# Interface mutations in a minibinder against a peroxiredoxin family protein

## Sequences and site

Target, a peroxiredoxin family protein from Burkholderiales: MFRLLTFLQIGLLMAAGTAHAWKPEIGEAPANPGNVEYTDGTKVSLEKLRGHPTVLYFGGDWCEPCRTRGYPAIKAAHQKYKAQGLQFVFFSMDDNALREHKAQEAATTGIPIAMPALDTCPPRSCPFGVKDLVDFGRIYKFPTAIILDSKGIVRSKLETGRGVESGIDAAISNVLNH

Starting minibinder, 73 residues: NLKGLKMTPKQKFKYRILQSLFEAFLEDLKAFAAAGDEEEVRDMLLSDGVFLEKEFARLKKQVKKDNEERKKQ

The two are predicted to dock like this:
């Protein structure tokens, strides 16, 4: 009895940890993404974002459903909720050749934009890669919005242009009403 | 790179990001398959795999359209 339960518990823990380490899981705090920085050169720190709920938005100019559905919904949510202490970060999976444009966009919208760090990804050298987010988790679909509560715990994950567009208000309300 | 077709810099960047996503997807798919996690393998194929397939097809269609328009000039 005891030996069988011990083996089953160890096997389940190892399988669950391995199988779920690849994506941010609801109910967990994601690790800090590496090799990214805001357009002003400041490092991204999920630790420094704690204390307020946060929307992490993953998109790019190369991504049509990001341009037409996801990002417009994120900008609308920023206008609607920022006075309630909600924070936003746009992880732009774009070429650093666009970095000056992205800096102007961040200043205009008031939404901070993070891009691949220049010292590892000069313009036209490499895209913002999925592997740069390995410790954070992997994002394969774009757009994706991940909603963190004030403790930095994932409470919602919205995928696709329609998913972000239709789901963002409910996801934000969930972390504002606790 | 699509052989024999010219791509714009924006299309080349999209190709490189899709290639990076696909390589990571294959690594993860193989890892979940080796662990016997059939549910995660199925979920990845029906979600992330479908997304990648559609984005590659969309890029291929745009590149072909641009090259056909260039030949008419």
């Amino acid at each position: 009895m005891f030996r069988l339960l011990t083996f089953l518990q160890i096997g389940l823990l190892m399988a669950a940890g391995t199988a779920h380490a690849w994506k941010p899981e609801i109910g967990e705090a994601p690790a800090n993404p590496g090799n990214v920085e805001y357009t002003d050169g400041t490092k991204v720190s999920l630790e420094k974002l704690r204390g307020h709920p946060t929307v992490l938005y993953f998109g790019g100019d190369w991504c049509e459903p990001c341009r037409t559905r996801g990002y417009p919904a994120i900008k609308a949510a920023h206008q609607k909720y920022k006075a309630q202490g909600l924070q936003f970060v746009f992880f732009s999976m774009d070429d650093n050749a666009l970095r000056e444009h992205k800096a102007q966009e961040a200043a205009t919208t008031g939404i901070p934009i993070a891009m691949p760090a220049l010292d590892t990804c000069p313009p036209r050298s490499c895209p913002f890669g999925v592997k740069d987010l390995v410790d954070f988790g992997r994002i394969y679909k774009f757009p994706t919005a991940i909603i963190l509560d004030s403790k930095g715990i994932v409470r919602s994950k919205l995928e696709t242009g329609r998913g972000v567009e239709s789901g963002i208000d409910a996801a934000i309300s969930n972390v504002l009403n606790h | 790179n699509l052989k024999g077709l010219k791509m714009t810099p924006k299309q080349k960047f999209k190709y490189r990001i899709l290639q990076s996503l696909f390589e990571a997807f294959l690594e993860d798919l193989k890892a979940f398959a080796a662990a016997g996690d059939e549910e995660e393998v199925r979920d990845m194929l029906l979600s992330d795999g479908v997304f990648l397939e559609k984005e590659f097809a969309r890029l291929k269609k745009q590149v072909k359209k641009d090259n056909e328009e260039r030949k008419k000039q």

The target site consists mostly of loops. At one end, target W62, M93 and P127 offer a nonpolar surface bordered by D94 and D95. Target Y140 and F142 form an aromatic centre, and W22 lies beyond it among the basic K23, K131 and R138. Binder helix 1 spans these regions, while helix 2 meets mainly target Y140, K141 and F142.

All structures and binding outcomes here are computed, and none is measured. Each trial mutates the baseline, the best binder so far, and its mutations carry forward only where stated.

## The W62 patch and the aromatic centre of the target

Trial 1 changes F to M at position 13, K to R at position 14 and R to F at position 58. Relative to the baseline, the variant reduces predicted binding. Binder F13 rests against target D94, D95 and P127, whereas M13 finds no lasting partner, and binder R16 also loses target P127. Binder R14 adds a hydrogen bond to the backbone of target W62, and position 58 gives up only marginal contact. Losing the ring at 13 is a plausible cause, though it is not isolated.

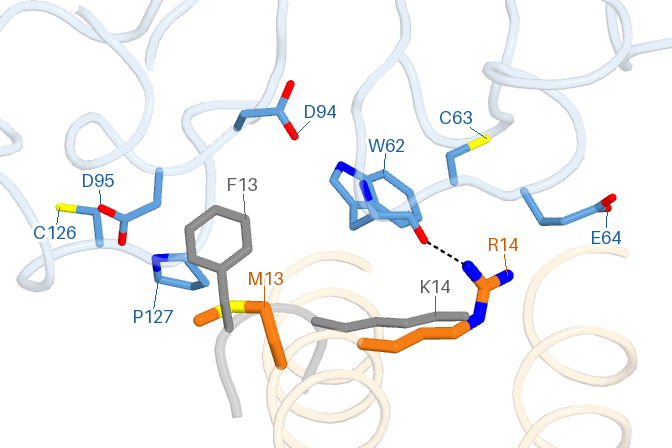
Binder F to M at position 13 and K to R at position 14 near target W62, D94, D95 and P127, with old side chains gray, new ones orange and target residues blue. Dashes in these pictures mark polar contacts in a single prediction; a bond that most other predictions lack is treated as absent in the text.

Trial 2 changes F to H at position 32 and F to W at position 51. This form is predicted to grip the target more tightly and becomes the baseline. Both positions keep their partners: target W22 for binder H32, and target Y140, K141 and F142 for binder W51. The larger indole may cover the aromatic centre more fully. Elsewhere, binder F13 reaches target W62, and binder E40 and D48 gain salt bridges to target K23 and K141, respectively.

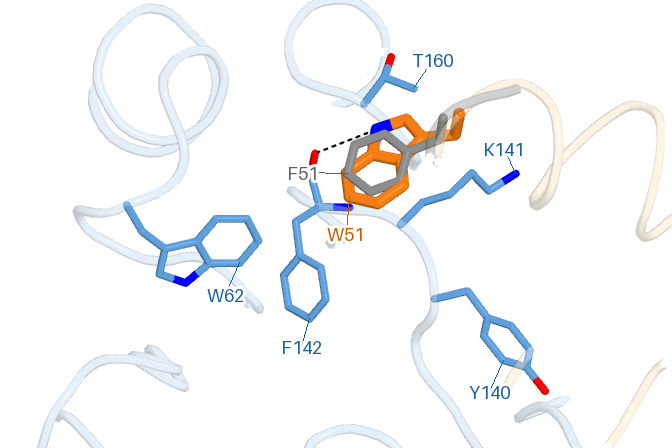
Binder F to W at position 51 beside target Y140, K141 and F142.

Trial 3 changes K to F at position 14 and E to Q at position 40; predicted binding is diminished. Binder F14 still lies against target W62, while neutral Q40 trades the salt bridge with target K23 for contact with target W22. A new salt bridge from binder R58 to target E64 apparently does not compensate, and either mutation could be responsible.

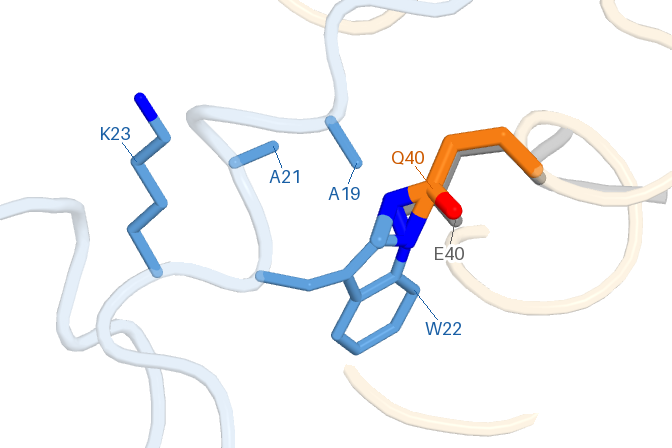
Binder E to Q at position 40 near target W22 and K23.

Trial 4 changes K to Y at position 10 and R to Q at position 16, and the computed call is far worse. Binder K10 sits near the like charge of target R67, whereas Y10 hydrogen bonds to that arginine and to the backbone of target W62. Binder Q16 settles against target P127, which R16 only grazes. These contacts look favorable and do not explain the loss.

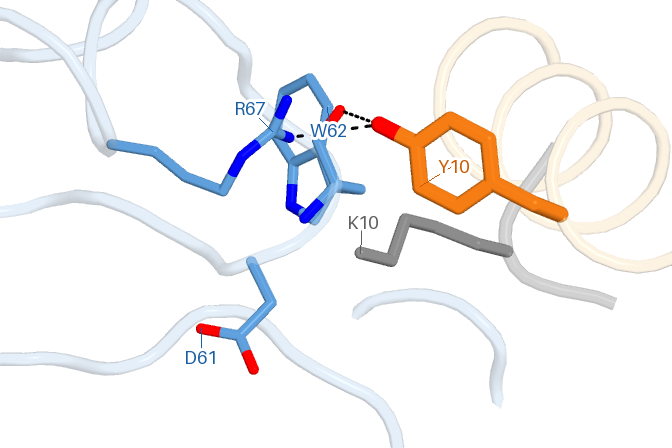
Binder K to Y at position 10 with target D61, W62 and R67.

Trial 5 changes L to V at position 21 and F to L at position 25. With this pair, predicted binding improves, and both enter the baseline. The smaller side chains retain target Y140, although binder V21 no longer reaches target V130 or F142. Binder S20 gains a hydrogen bond to the backbone of target V130, suggesting that less bulk lets helix 1 seat more comfortably.

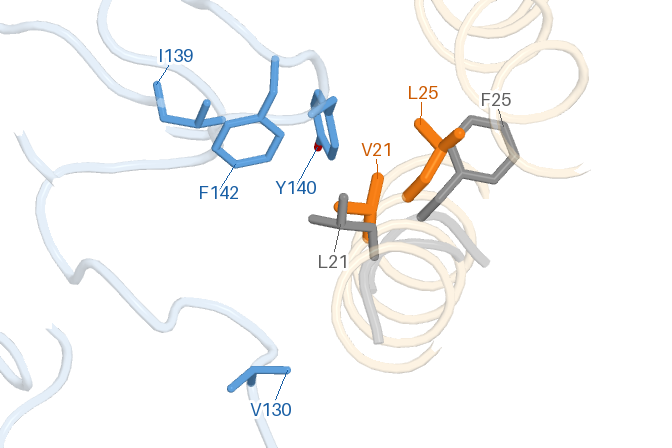
Binder L to V at position 21 and F to L at position 25 near target V130, Y140 and F142.

Trial 6 changes V to A at position 21, A to Q at position 24 and S to A at position 47. The predicted effect is to reduce binding sharply, and the complex cannot be modelled reliably. In the baseline, binder V21 and A24 contact target Y140 and K131, respectively, and binder S47 hydrogen bonds to target K141. The alanines remove nonpolar surface and a hydroxyl, while glutamine may crowd a close approach; any of these could contribute.

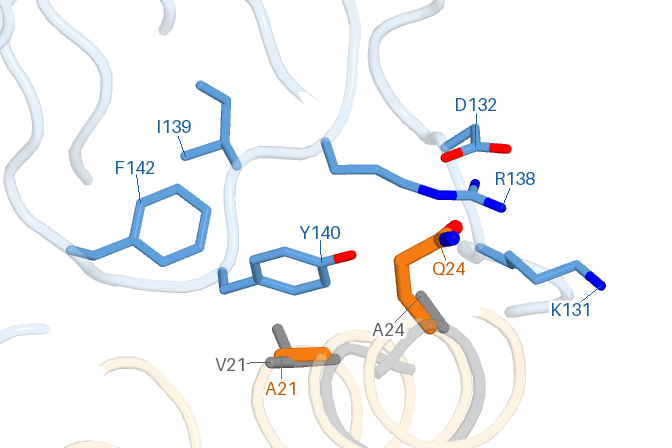
Binder V to A at position 21 and A to Q at position 24, overlaid on the baseline pose near target K131, R138 and Y140.

Trial 7 changes K to R at position 14 and R to S at position 58. This binder is expected to hold the target less tightly. Binder R14 keeps the contact with target W62, but binder K10 loses its own, and S58 gives up a glancing approach to target E64. The change at 14 may disturb how neighboring side chains share the tryptophan.

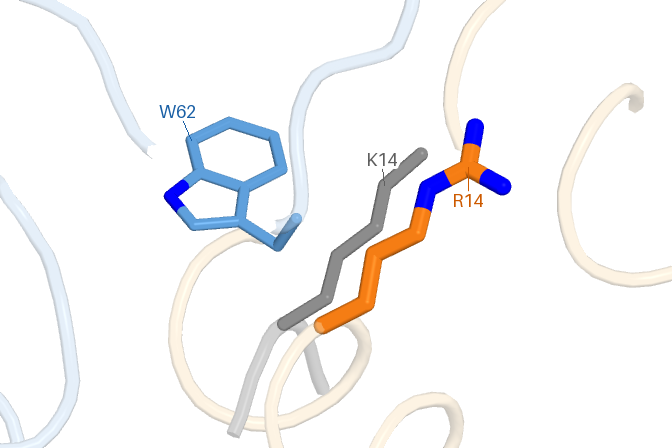
Binder K to R at position 14 beside target W62.

## Target Y140 and the flanking loops

Trial 8 changes K to M at position 14 and D to A at position 48; modelled binding is greatly diminished. No dependable bound arrangement emerges. In the baseline, binder K14 lies against target W62, while binder D48 contacts target Y140 and forms salt bridges with target K23 and K141. Alanine cannot pair with those lysines, which probably outweighs any relief of repulsion from target E159, although M14 may also contribute.

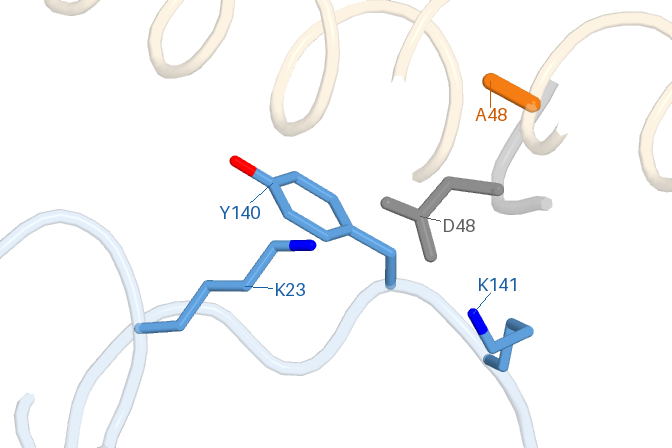
Binder D to A at position 48, overlaid on the baseline pose with target K23, Y140 and K141.

Trial 9 changes K to S at position 14, L to F at position 25 and K to T at position 54. The prediction is much worse. Binder S14 replaces packing against target W62 with a hydrogen bond to its backbone, and binder K10 loses that tryptophan. Binder F25 still meets target Y140, but the bond from binder S20 to target V130 disappears, consistent with bulk at 25 hindering the seating of helix 1. Position 54 has no persistent target contact in either form.

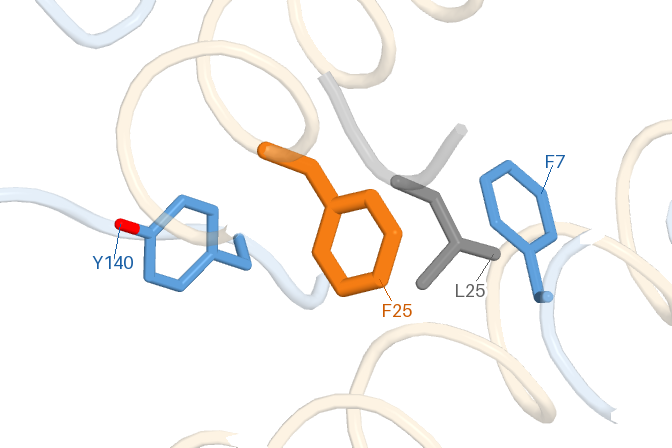
Binder L to F at position 25 with target F7 and Y140.

Trial 10 changes R to T at position 16, D to E at position 28 and A to G at position 31. Here predicted binding suffers heavily, and the binder's placement is uncertain. In the baseline, binder D28 lies against target W22, forms a salt bridge with target R138 and hydrogen bonds to target Y140; binder R16 and A31 are peripheral. Glutamate keeps the charge but alters its reach, and glycine may weaken the helix, so the cause remains unresolved.

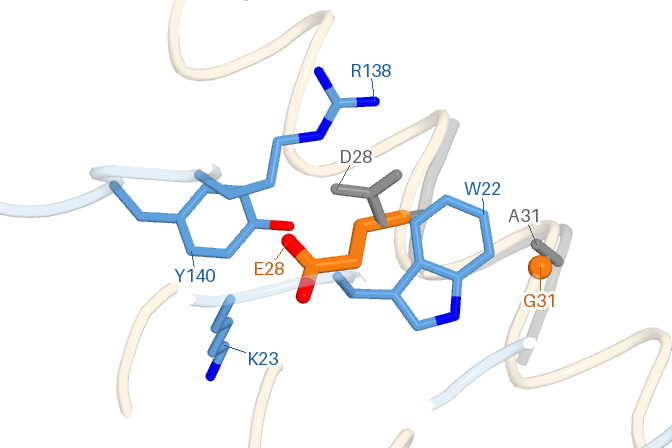
Binder D to E at position 28 and A to G at position 31, overlaid on the baseline pose near target W22, R138 and Y140.

Trial 11 changes M to E at position 44 and R to N at position 58. Against the baseline, this greatly reduces predicted binding. Binder E44 gains a salt bridge to target K23 but abandons the methionine's contact with target Y140, and binder N58 loses a faint contact with target E64. Binder A24 and H32 also lose target K131 and W22, respectively. An added charge pair may be poor compensation for disturbed packing.

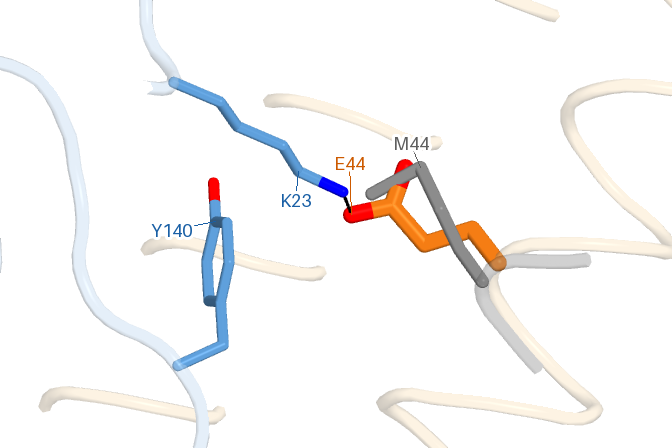
Binder M to E at position 44 near target K23 and Y140.

Trial 12 changes F to Y at position 13 and L to F at position 25. This form is predicted to grip far less tightly, with no trustworthy placement on the target. In the baseline, binder F13 nestles among target W62, M93, D94 and D95, where an added hydroxyl may not fit. However, F25 restores bulk beside target Y140, as in trial 9, so tyrosine cannot take sole blame.

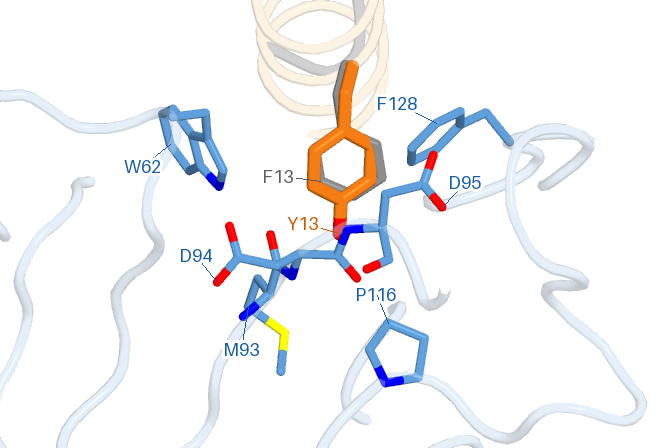
Binder F to Y at position 13, overlaid on the baseline pose among target W62, M93, D94 and D95.

## The W22 and W62 ends of the target site

Trial 13 changes D to E at position 28 and W to F at position 51; predicted binding is essentially preserved, and the baseline stays. Binder E28 keeps target W22 and the hydrogen bond to target Y140, while its salt bridge moves from target R138 to K23. Binder F51 retains the tryptophan's partners. Binder A24 gains a backbone hydrogen bond to target Y140 as binder S20 loses its bond to target V130, so gains and losses may cancel. Glutamate at 28 is thus unlikely to explain trial 10 by itself.

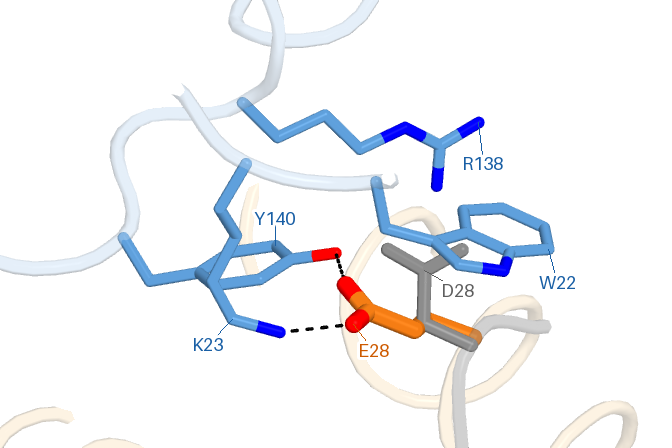
Binder D to E at position 28 with target W22, K23, R138 and Y140.

Trial 14 changes I to M at position 17, D to E at position 28 and E to K at position 40. The computed call is better, and all three join the baseline. Binder I17 contacts only target W62, whereas the longer, unbranched M17 also reaches target M93 and F142. Binder E28 keeps target W22 and Y140 but loses R138, and binder K40 merely brushes target E25. Binder A24 gains a backbone hydrogen bond to target Y140 and binder E27 meets target W22, while binder H32 and M44 recede. Fuller nonpolar packing at 17 is a reasonable explanation, but it is not tested alone.

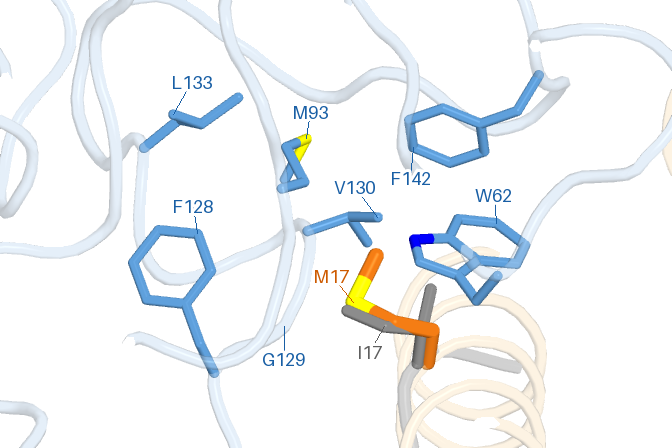
Binder I to M at position 17 among target W62, M93, V130 and F142.

Trial 15 changes E to H at position 28 and K to H at position 40. With these histidines, predicted binding suffers severely, and no reliable complex results. Binder K40 is marginal in the baseline, so the likelier cause is the loss of binder E28, whose carboxylate hydrogen bonds to target Y140 in basic surroundings.

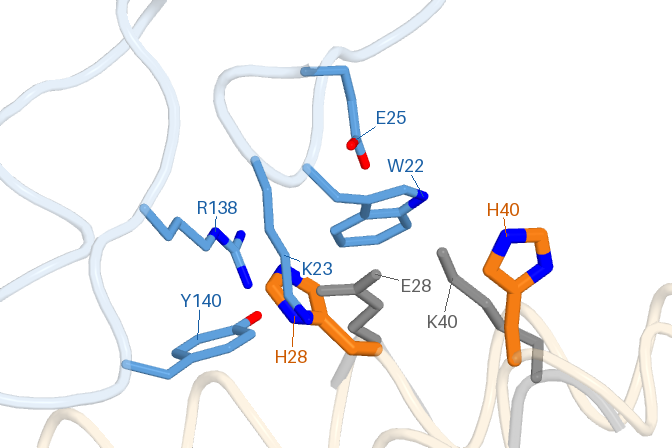
Binder E to H at position 28 and K to H at position 40, overlaid on the baseline pose near target W22, E25 and Y140.

Trial 16 changes E to K at position 28 and M to F at position 44. The variant strongly reduces expected binding and again leaves the bound geometry uncertain. Binder K28 would replace the hydrogen bond acceptor for target Y140 with a positive charge near target K23 and R138. Repulsion is plausible, though binder F44 also adds bulk where methionine only skims target K23 and Y140.

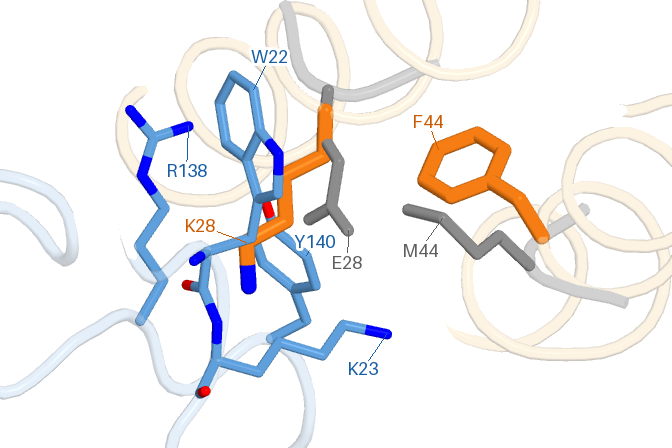
Binder E to K at position 28 and M to F at position 44, overlaid on the baseline pose near target K23, R138 and Y140.

Trial 17 changes K to Y at position 10 and S to W at position 20. The resulting binder is predicted to hold the target much less tightly. Binder Y10 keeps target D61 and W62. Binder W20 still contacts target G129 but lacks the serine's hydrogen bond to the target V130 backbone, and binder A24 and E27 lose packing against target R138 and W22, respectively. The indole may displace helix 1, although Y10 also accompanies the large loss in trial 4.

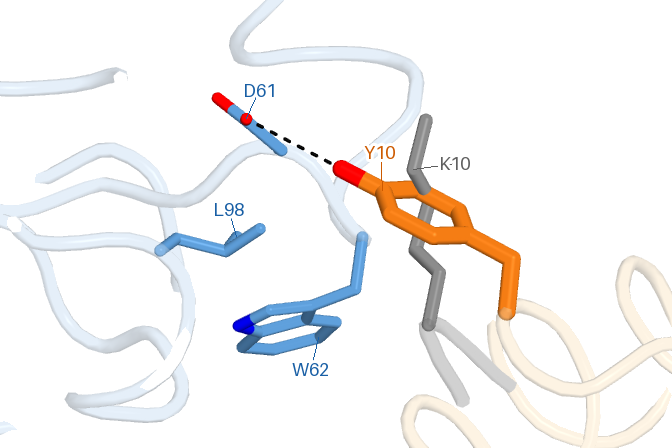
Binder K to Y at position 10 near target D61, W62 and L98.

Trial 18 changes K to I at position 14 and M to I at position 17; computed binding is greatly diminished. Both isoleucines contact target W62, but binder I17 exchanges target M93 and F142 for F128. Binder K10 and E27 lose target W62 and W22, respectively, and binder A24 loses its backbone hydrogen bond to target Y140. This undoes several gains of trial 14 and supports a role for methionine's reach, though I14 may share the cost.

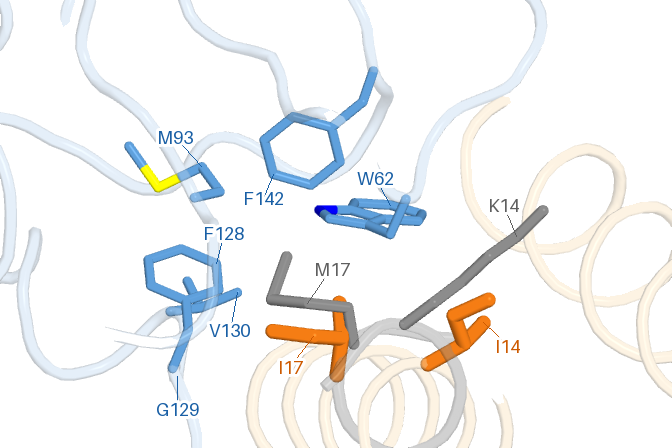
Binder K to I at position 14 and M to I at position 17 with target W62, M93, F128 and F142.

## The whole interface

The best design is that of trial 14, with predicted binding far better than the start. It combines the mutations of trials 2, 5 and 14, giving binder M17, V21, L25, E28, H32, K40 and W51.

Final sequence: NLKGLKMTPKQKFKYRMLQSVFEALLEELKAHAAAGDEEKVRDMLLSDGVWLEKEFARLKKQVKKDNEERKKQ

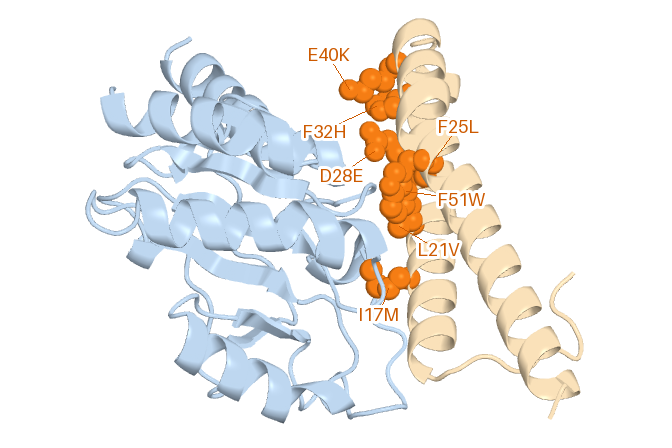
The final complex, with the target pale blue, the binder pale orange and side chains that differ from the start as orange spheres.

Because every trial combines mutations, preferences at single positions are inferences. Around target W62 and M93, the predictions favor phenylalanine at binder position 13, a long, flexible nonpolar residue at 17, and lysines at 10 and 14, whose aliphatic stems can lie against an indole. Around target Y140, they favor moderate aliphatic side chains at binder positions 21 and 25, a small residue at 24 and an aromatic ring at 51. Serines at 20 and 47 supply hydrogen bonds, and acidic residues at 27, 28 and 48 complement the target's basic side chains.

The predictions disfavor variants that remove the acid at binder position 28 or 48, add bulk at 20, 24 or 25, or replace K10, F13, K14, M44 or R58. They also give little reason to trade close packing for an extra hydrogen bond or salt bridge.